The binder covered a mostly helical patch of 4-oxalocrotonate tautomerase from Bacilli, where acidic and basic side chains lay beside a small hydrophobic surface.

Target sequence: MPFVRIEYMKEAHDSKNLNKISKTIQQTLINEFDVPNKDYFQVFQSHEAHEFFYDDSYFLNSKRSNKLLYIYVTLAPGRSKAKKLRFYKELSIALSTHCGIQMEDIFILLVETERENWSFGNGLAQALEGGIPIEK

Starting binder: GYTHDDNLELRRRMRAAHRAGRVRTKADAERFVRRFLERKLGDEAERALLVALFRAALAAVPSDRLTRDDLDDAAHEMFEGLLDARRRNQ

Backbone model:
């Protein structure tokens, strides 16, 4: 159950590259986290340069650029630390390989939240049995 | 050469084989990878490098009863090792 927000600087990526980025993120979620193919929920939001802030080298030996992607993934809990660490590496390789994005520009934040915190529509929590909240 | 997409295909096939009980041990996994690479790559030197990298990754696993995660980690480490080798040759 991932929901992805991608924040980027306006005009840093064209629509063709954003489409490739979206597909690459999704395929990595499928491969690493066993996400079902139809569980595909993403939004991209561009920001003006004066509303988009980053340090160009913090925790890096080289520099970020204005092509930086903030990739915020909210997902159900239960993935191991090892799976999360592999996900960061695999996503970075995939985006670099398929989308030409330098690895320094790939910023990833995972946020886990319980299944009862998800409503896919119709006022139901579909991840719970019958859409009715169930105690953990 | 061997691509990231090739490695994702290897991982998909190896997961299926593991689920079916056909890949359980380090020997099974190495044999599986050798056969996959023989079908995928003509370059004998690159195949030998990849097998050596995969074997090294399996050696770090403490048990010969492999889990799905052990196989995924080994295939990931194999591909990272290939990328490292390519960078050293640039």
């Amino acid at each position: 159950m991932p929901f992805v927000r991608i924040e980027y600087m306006k005009e840093a990526h064209d629509s063709k590259n954003l489409n490739k980025i979206s597909k690459t993120i999704q395929q990595t979620l499928i491969n690493e986290f066993d996400v079902p193919n139809k569980d595909y929920f993403q939004v991209f939001q561009s920001h003006e340069a004066h509303e988009f802030f980053y340090d160009d080298s913090y925790f890096l030996n080289s520099k970020r650029s204005n092509k930086l992607l903030y990739i915020y993934v909210t997902l159900a809990p239960g993935r191991s630390k090892a799976k999360k660490l592999r996900f960061y590496k695999e996503l970075s390789i995939a985006l670099s390989t398929h989308c030409g994005i330098q690895m320094e520009d790939i910023f990833i934040l995972l946020v886990e939240t319980e299944r009862e915190n998800w409503s896919f529509g119709n006022g139901l929590a579909q991840a719970l049995e019958g859409g009715i909240p169930i105690e953990k | 050469g061997y691509t990231h997409d090739d490695n994702l295909e290897l991982r998909r096939r190896m997961r299926a084989a593991h689920r079916a009980g056909r890949v359980r041990t380090k020997a099974d996994a190495e044999r599986f990878v050798r056969r996959f690479l023989e079908r995928k790559l003509g370059d004998e030197a690159e195949r030998a490098l990849l097998v050596a990298l995969f074997r090294a990754a399996l050696a770090a696993v403490p048990s010969d009863r492999l889990t799905r995660d052990d196989l995924d980690d080994a295939a990931h480490e194999m591909f990272e090792g290939l990328l490292d080798a390519r960078r050293r040759n640039q």

The binder's first helix faced the target's Asn31, Glu32, Glu90, Ile93, Ala94 and His98, while its fourth met Asp34, Arg86, Lys89, Glu90 and Ile93. All structures and outcomes here came from computation, with no assay behind them. Each round made a swap in the parent, the best binder up to that point.

## Round 1: Arg11→Phe

The binder's Arg11, on the first helix, formed salt bridges with the target's Glu32 and Glu90, despite lying near the like-charged Arg86. Relative to the parent, Arg11→Phe was predicted to bind far worse. No reliable pose emerged, probably because an uncharged ring could not satisfy the glutamates.

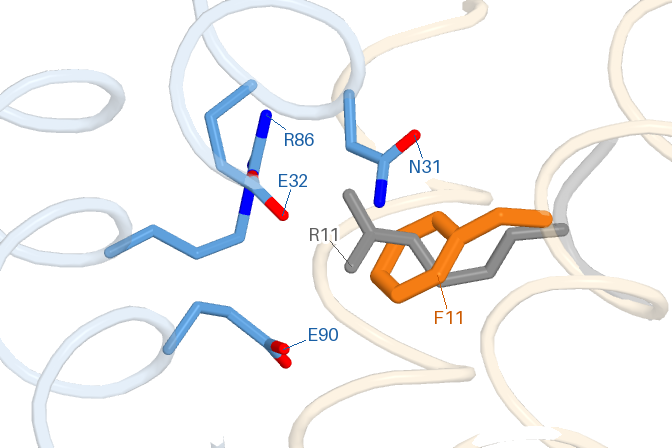
Arg11→Phe laid onto the parent's pose, with the old side chain gray, the new one orange, and the target's Asn31, Glu32, Arg86 and Glu90 blue. In every panel, a dashed line is a polar contact in that particular model; only those that persist from model to model count as bonds in the text.

## Round 2: Asp5→Asn

Asp5, on the binder's first helix, hydrogen-bonded to the target's His98. The swap left an about equally good binder in the prediction, and the parent stayed. Asn5 only grazed His98, but the binder's His4 gained a hydrogen bond to it, perhaps compensating.

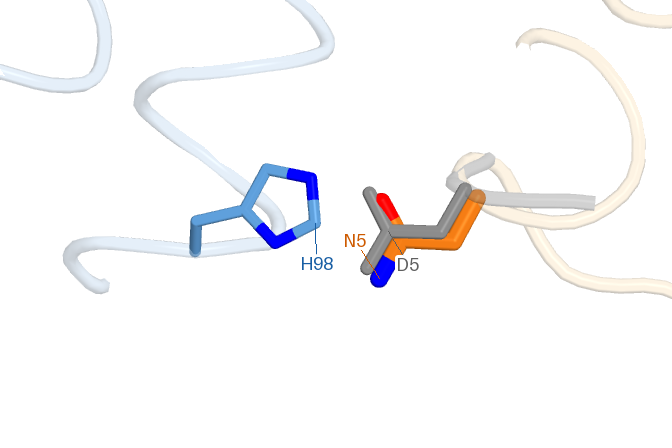
Asp5→Asn beside the target's His98.

## Round 3: Asp5→Arg

This swap reversed the charge of the same partner of His98. With it included, the binder was expected to track the parent closely, so Asp5 remained. Arg5 hydrogen-bonded to and lay against His98, and the binder's Arg68 gained a salt bridge with the target's Glu135. Charge at position 5 seemed to matter little.

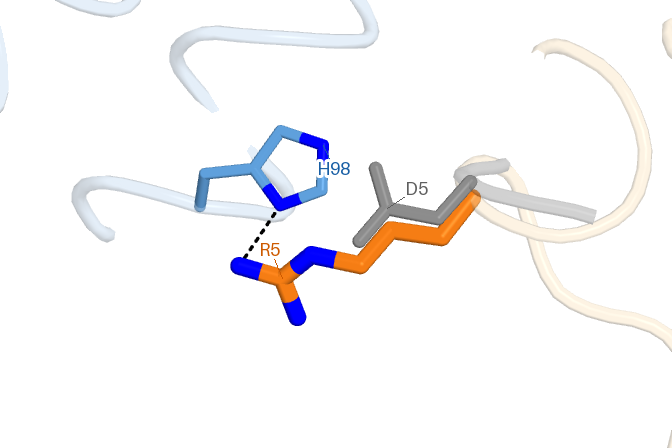
Asp5→Arg beside the target's His98.

## Round 4: Leu8→Tyr

Leu8, on the binder's first helix, only brushed the target's Asn31 and Glu90. The predicted effect on target engagement was a sharp reduction. The variant could not be placed confidently. Such light contacts did not explain the loss, though tyrosine may have been too bulky.

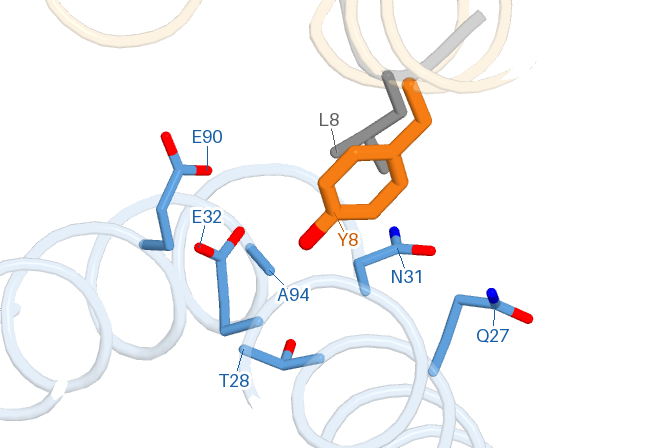
Leu8→Tyr among the target's Gln27, Thr28, Asn31, Glu32, Glu90 and Ala94.

## Round 5: Arg11→Lys

Lysine kept the positive charge that the binder's Arg11 offered to the target's Glu32 and Glu90. Following the swap, modelled binding was much weaker, with no dependable pose. Charge alone was apparently insufficient: arginine reaches farther, and its flat guanidinium group can donate hydrogen bonds in several directions.

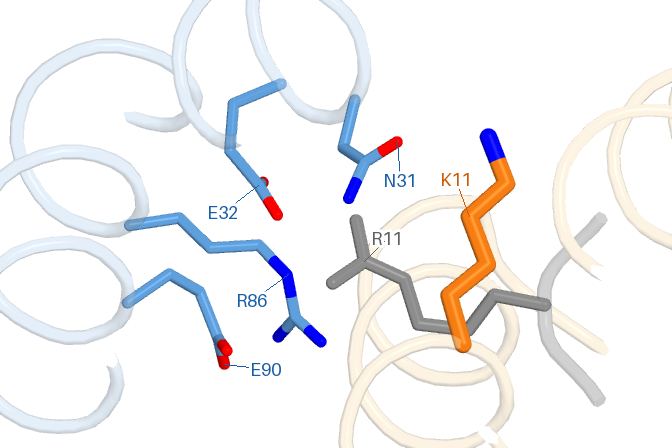
Arg11→Lys near the target's Asn31, Glu32, Arg86 and Glu90.

## Round 6: Arg68→Glu

Arg68, on the binder's fourth helix, made a salt bridge with Asp34 in a target loop. The variant's predicted affinity was lower than the parent's. Its placement was uncertain, but facing an aspartate with another acid plausibly turned attraction into repulsion.

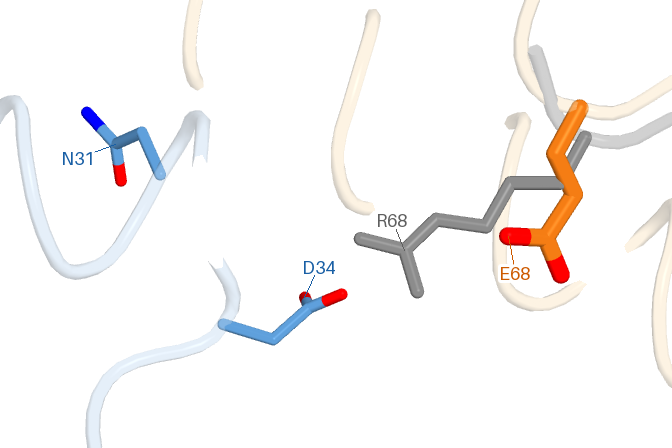
Arg68→Glu near the target's Asn31 and Asp34.

## Round 7: Arg11→Met

Methionine put a long, flexible, neutral chain where the binder's Arg11 had bridged the target's Glu32 and Glu90. It was predicted to bind far worse than the parent. No trustworthy pose was found, suggesting that length without the charged tip was also inadequate.

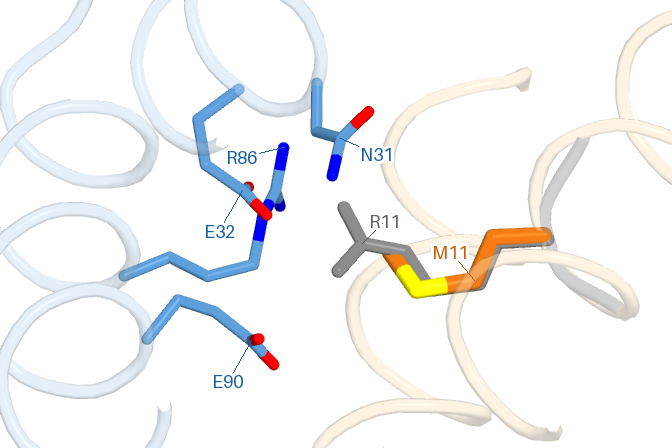
Arg11→Met laid onto the parent's pose, near the target's Asn31, Glu32, Arg86 and Glu90.

## Round 8: Asp69→Tyr

Asp69, like its fourth-helix neighbors Asp72 and Asp73, formed a salt bridge with the target's Arg86. The swap left a much weaker binder in the prediction. The complex had no settled arrangement, possibly because this basic spot had lost an acidic partner.

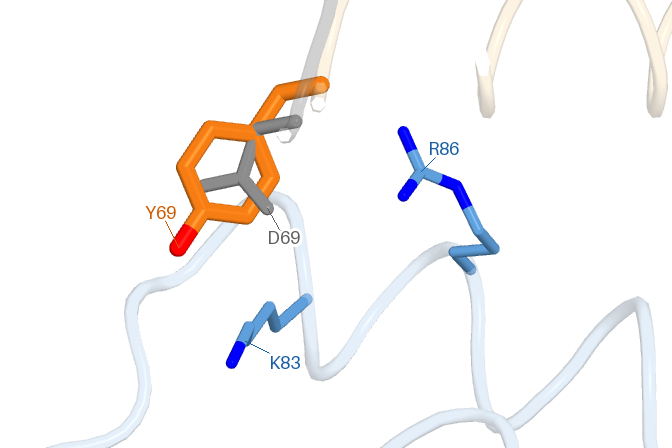
Asp69→Tyr near the target's Lys83 and Arg86.

## Round 9: His76→Phe

His76, on the binder's fourth helix, rested against the target's Arg86, Lys89 and Glu90 and hydrogen-bonded to Glu90. With phenylalanine there, the binder was expected to underperform the parent, and its pose was doubtful. The ring remained, but lacked the nitrogens that probably suited histidine to these charged surroundings.

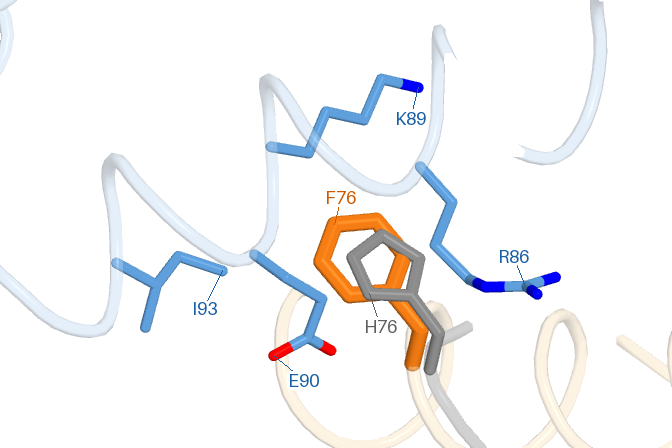
His76→Phe among the target's Arg86, Lys89, Glu90 and Ile93.

## Round 10: Asp69→Leu

Leucine replaced the binder aspartate that paired with the target's Arg86. Computed engagement was greatly reduced, and no convincing pose appeared. Since leucine is smaller than tyrosine, lost charge seemed a likelier common cause than ring bulk.

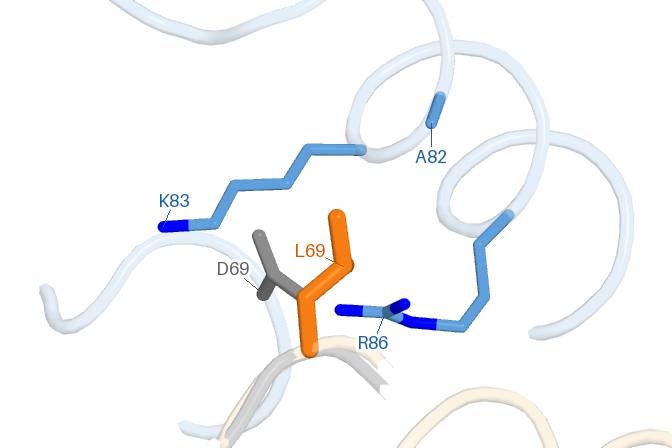
Asp69→Leu laid onto the parent's pose, near the target's Ala82, Lys83 and Arg86.

## Round 11: Asp73→Tyr

The binder's Asp73, a helical turn beyond Asp69, also paired with the target's Arg86. Following the swap, the binder was predicted to bind much more weakly. It had no reliable placement; the lost salt bridge, the large ring or both may have been responsible.

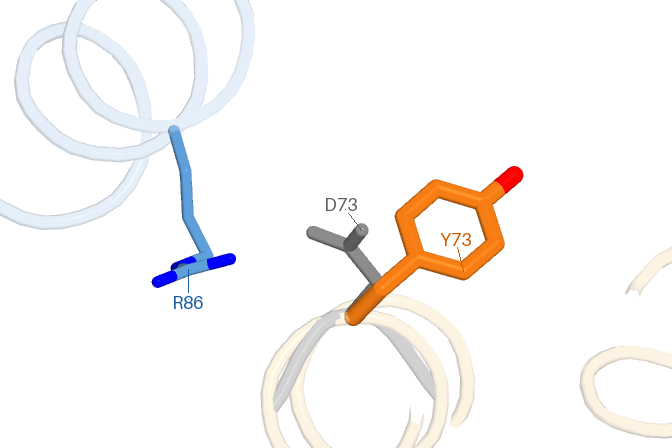
Asp73→Tyr laid onto the parent's pose, beside the target's Arg86.

## Round 12: His4→Tyr

His4, early in the binder's first helix, hydrogen-bonded to the target's Glu90 and lay against Ile93 and Ala94. Predicted affinity was higher, and this variant became the parent. Tyr4 kept those contacts, added a hydrogen bond to the Glu90 backbone, and packed against Glu90 and His98. Its larger ring probably covered the hydrophobic surface better while the hydroxyl preserved polar bonding.

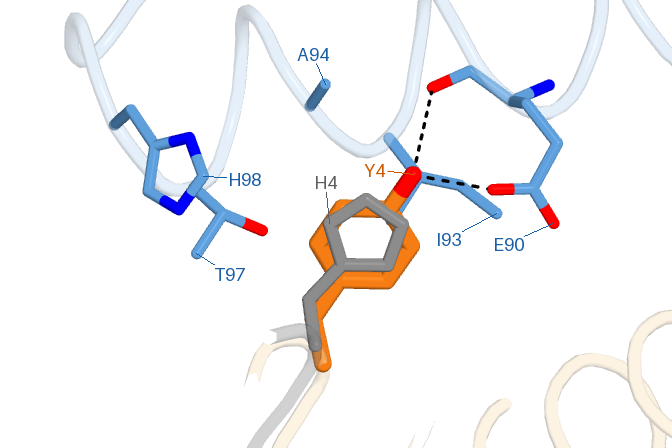
His4→Tyr among the target's Glu90, Ile93, Ala94, Thr97 and His98.

## Round 13: Arg68→Gln

Glutamine neutralized the binder's salt-bridge partner for the target's Asp34. Relative to the Tyr4 parent, it was predicted to bind worse. Gln68 held no lasting contact, although the binder's Asp69 picked up packing against the target's Lys83 and a salt bridge with Arg86. Losing the attraction to Asp34 apparently hurt even without repulsion.

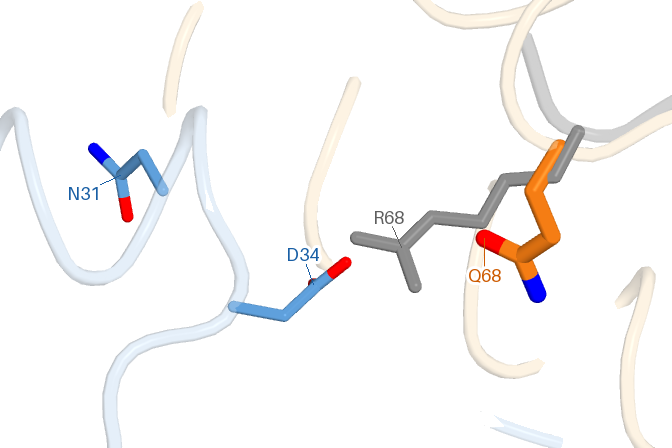
Arg68→Gln near the target's Asn31 and Asp34.

## Round 14: Asp73→Gln

In the Tyr4 parent, Asp73 still formed its salt bridge with the target's Arg86. The swap left a far weaker binder in the prediction, without a credible pose. In this background, a neutral amide seemed unable to replace the acid.

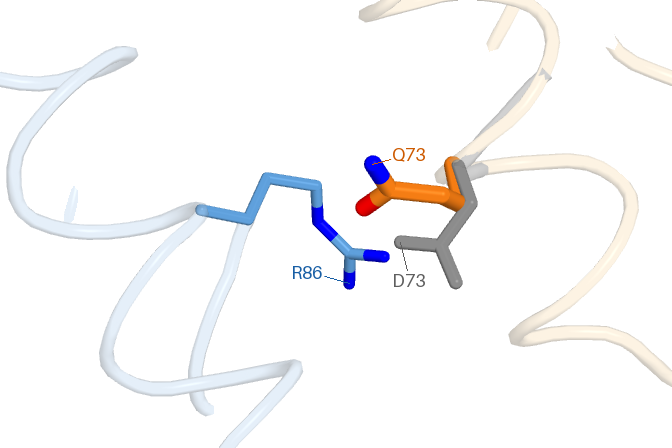
Asp73→Gln laid onto the parent's pose, beside the target's Arg86.

## Round 15: Glu80→Val

Glu80, on the binder's fourth helix, only skimmed the target's Lys89 and Ile93. With valine included, the binder was expected to outbind the parent, and Val80 was carried forward alongside Tyr4. Val80 merely grazed Ile93, so contacts did not explain the gain. Removing a charge beside a hydrophobic surface may have helped.

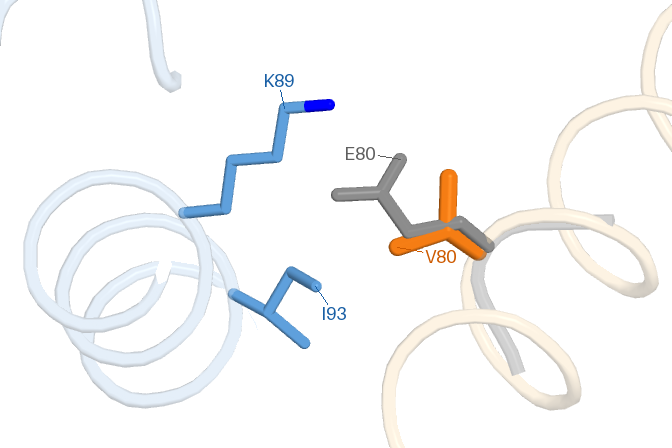
Glu80→Val near the target's Lys89 and Ile93.

## Round 16: Asp73→Gln

The binder's Asp73, still paired with the target's Arg86, was again swapped for glutamine, now with Val80 present. Predicted engagement improved, making this the new parent. Gln73 hydrogen-bonded to Arg86 in place of the salt bridge. Only position 80 differed from round 14, so the swap's effect appeared to depend on that residue, for reasons the contacts did not reveal.

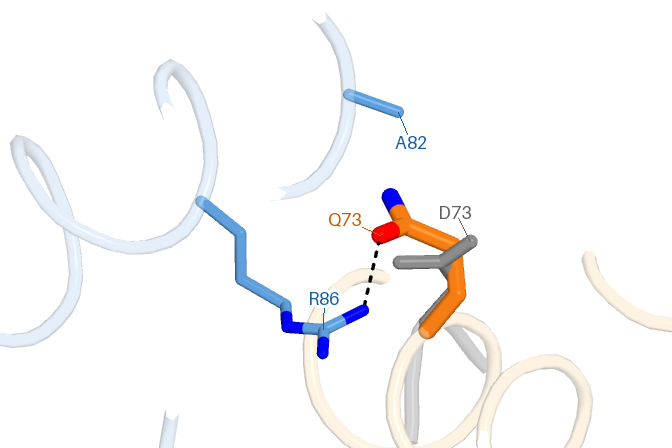
Asp73→Gln near the target's Ala82 and Arg86.

## Round 17: Arg11→Asn

In the parent carrying Tyr4, Gln73 and Val80, Arg11 still bridged the target's Glu32 and Glu90. Following the swap, computed binding was far weaker. Asn11 made no stable contact and the binder shifted, suggesting that arginine had helped fix its position.

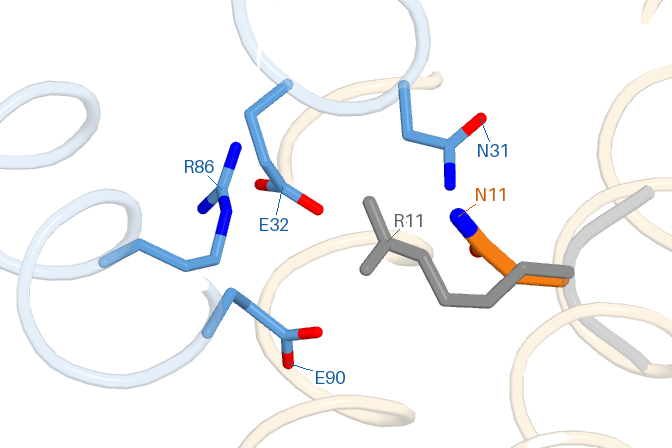
Arg11→Asn near the target's Asn31, Glu32, Arg86 and Glu90.

## Round 18: Arg68→Tyr

Tyrosine replaced the binder arginine that reached the target's Asp34. Predicted affinity was lower than the parent's. Tyr68 found no consistent partner and, like glutamate and glutamine, lacked the positive charge this site seemed to favor.

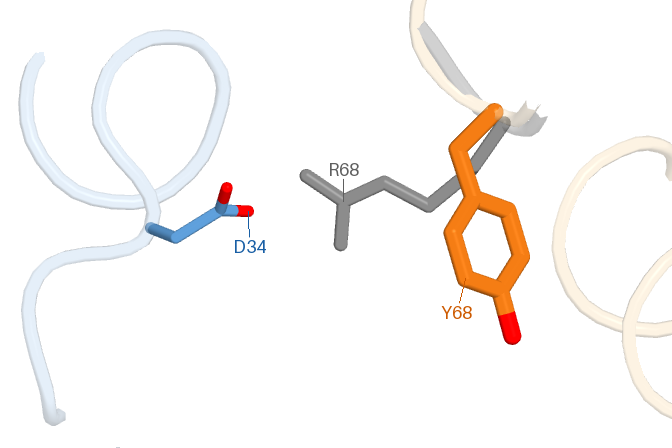
Arg68→Tyr beside the target's Asp34.

## Round 19: Arg11→Glu

This swap reversed the binder's charge facing the target's Glu32 and Glu90. Relative to the parent, it was predicted to bind far worse, and no firm pose resulted. Repulsion from the glutamates likely outweighed any attraction to the target's nearby Arg86.

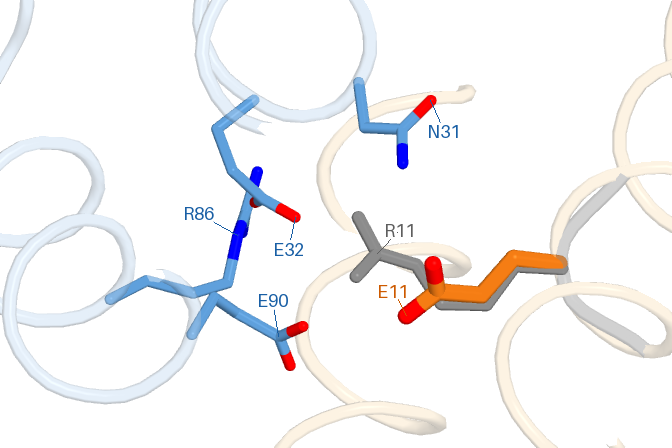
Arg11→Glu laid onto the parent's pose, near the target's Asn31, Glu32, Arg86 and Glu90.

## What the target wanted

The best design came from round 16 and combined His4→Tyr, Glu80→Val and Asp73→Gln. It was predicted to bind far better than the starting binder, with a confidently modelled interface.

Final binder: GYTYDDNLELRRRMRAAHRAGRVRTKADAERFVRRFLERKLGDEAERALLVALFRAALAAVPSDRLTRDDLDQAAHEMFVGLLDARRRNQ

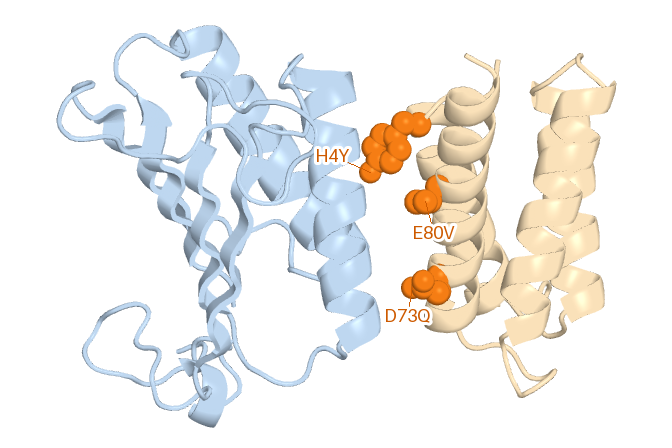
The whole final complex, with the target pale blue, the binder pale orange and the changed side chains as orange spheres.

On the binder's first helix, the predictions favored arginine specifically at position 11, for the target's Glu32 and Glu90, and tyrosine at 4, bonding to Glu90 while covering Ile93, Ala94, Thr97 and His98. Position 5 tolerated acidic, neutral and basic polar residues.

On the fourth helix, they favored a positive charge at 68 for the target's Asp34, an acid at 69 for Arg86, and a hydrogen-bonding ring at 76 for Glu90. Valine suited position 80, resting against the target's Lys89 in the final model, while the binder's untested Phe79 and Leu83 covered Ile93. Glutamine was preferred at 73 only with Val80 present.

The predictions argued against replacing Arg11, even with lysine, removing the charge at 68 or 69, and putting tyrosine at 8 or 73 or phenylalanine at 76.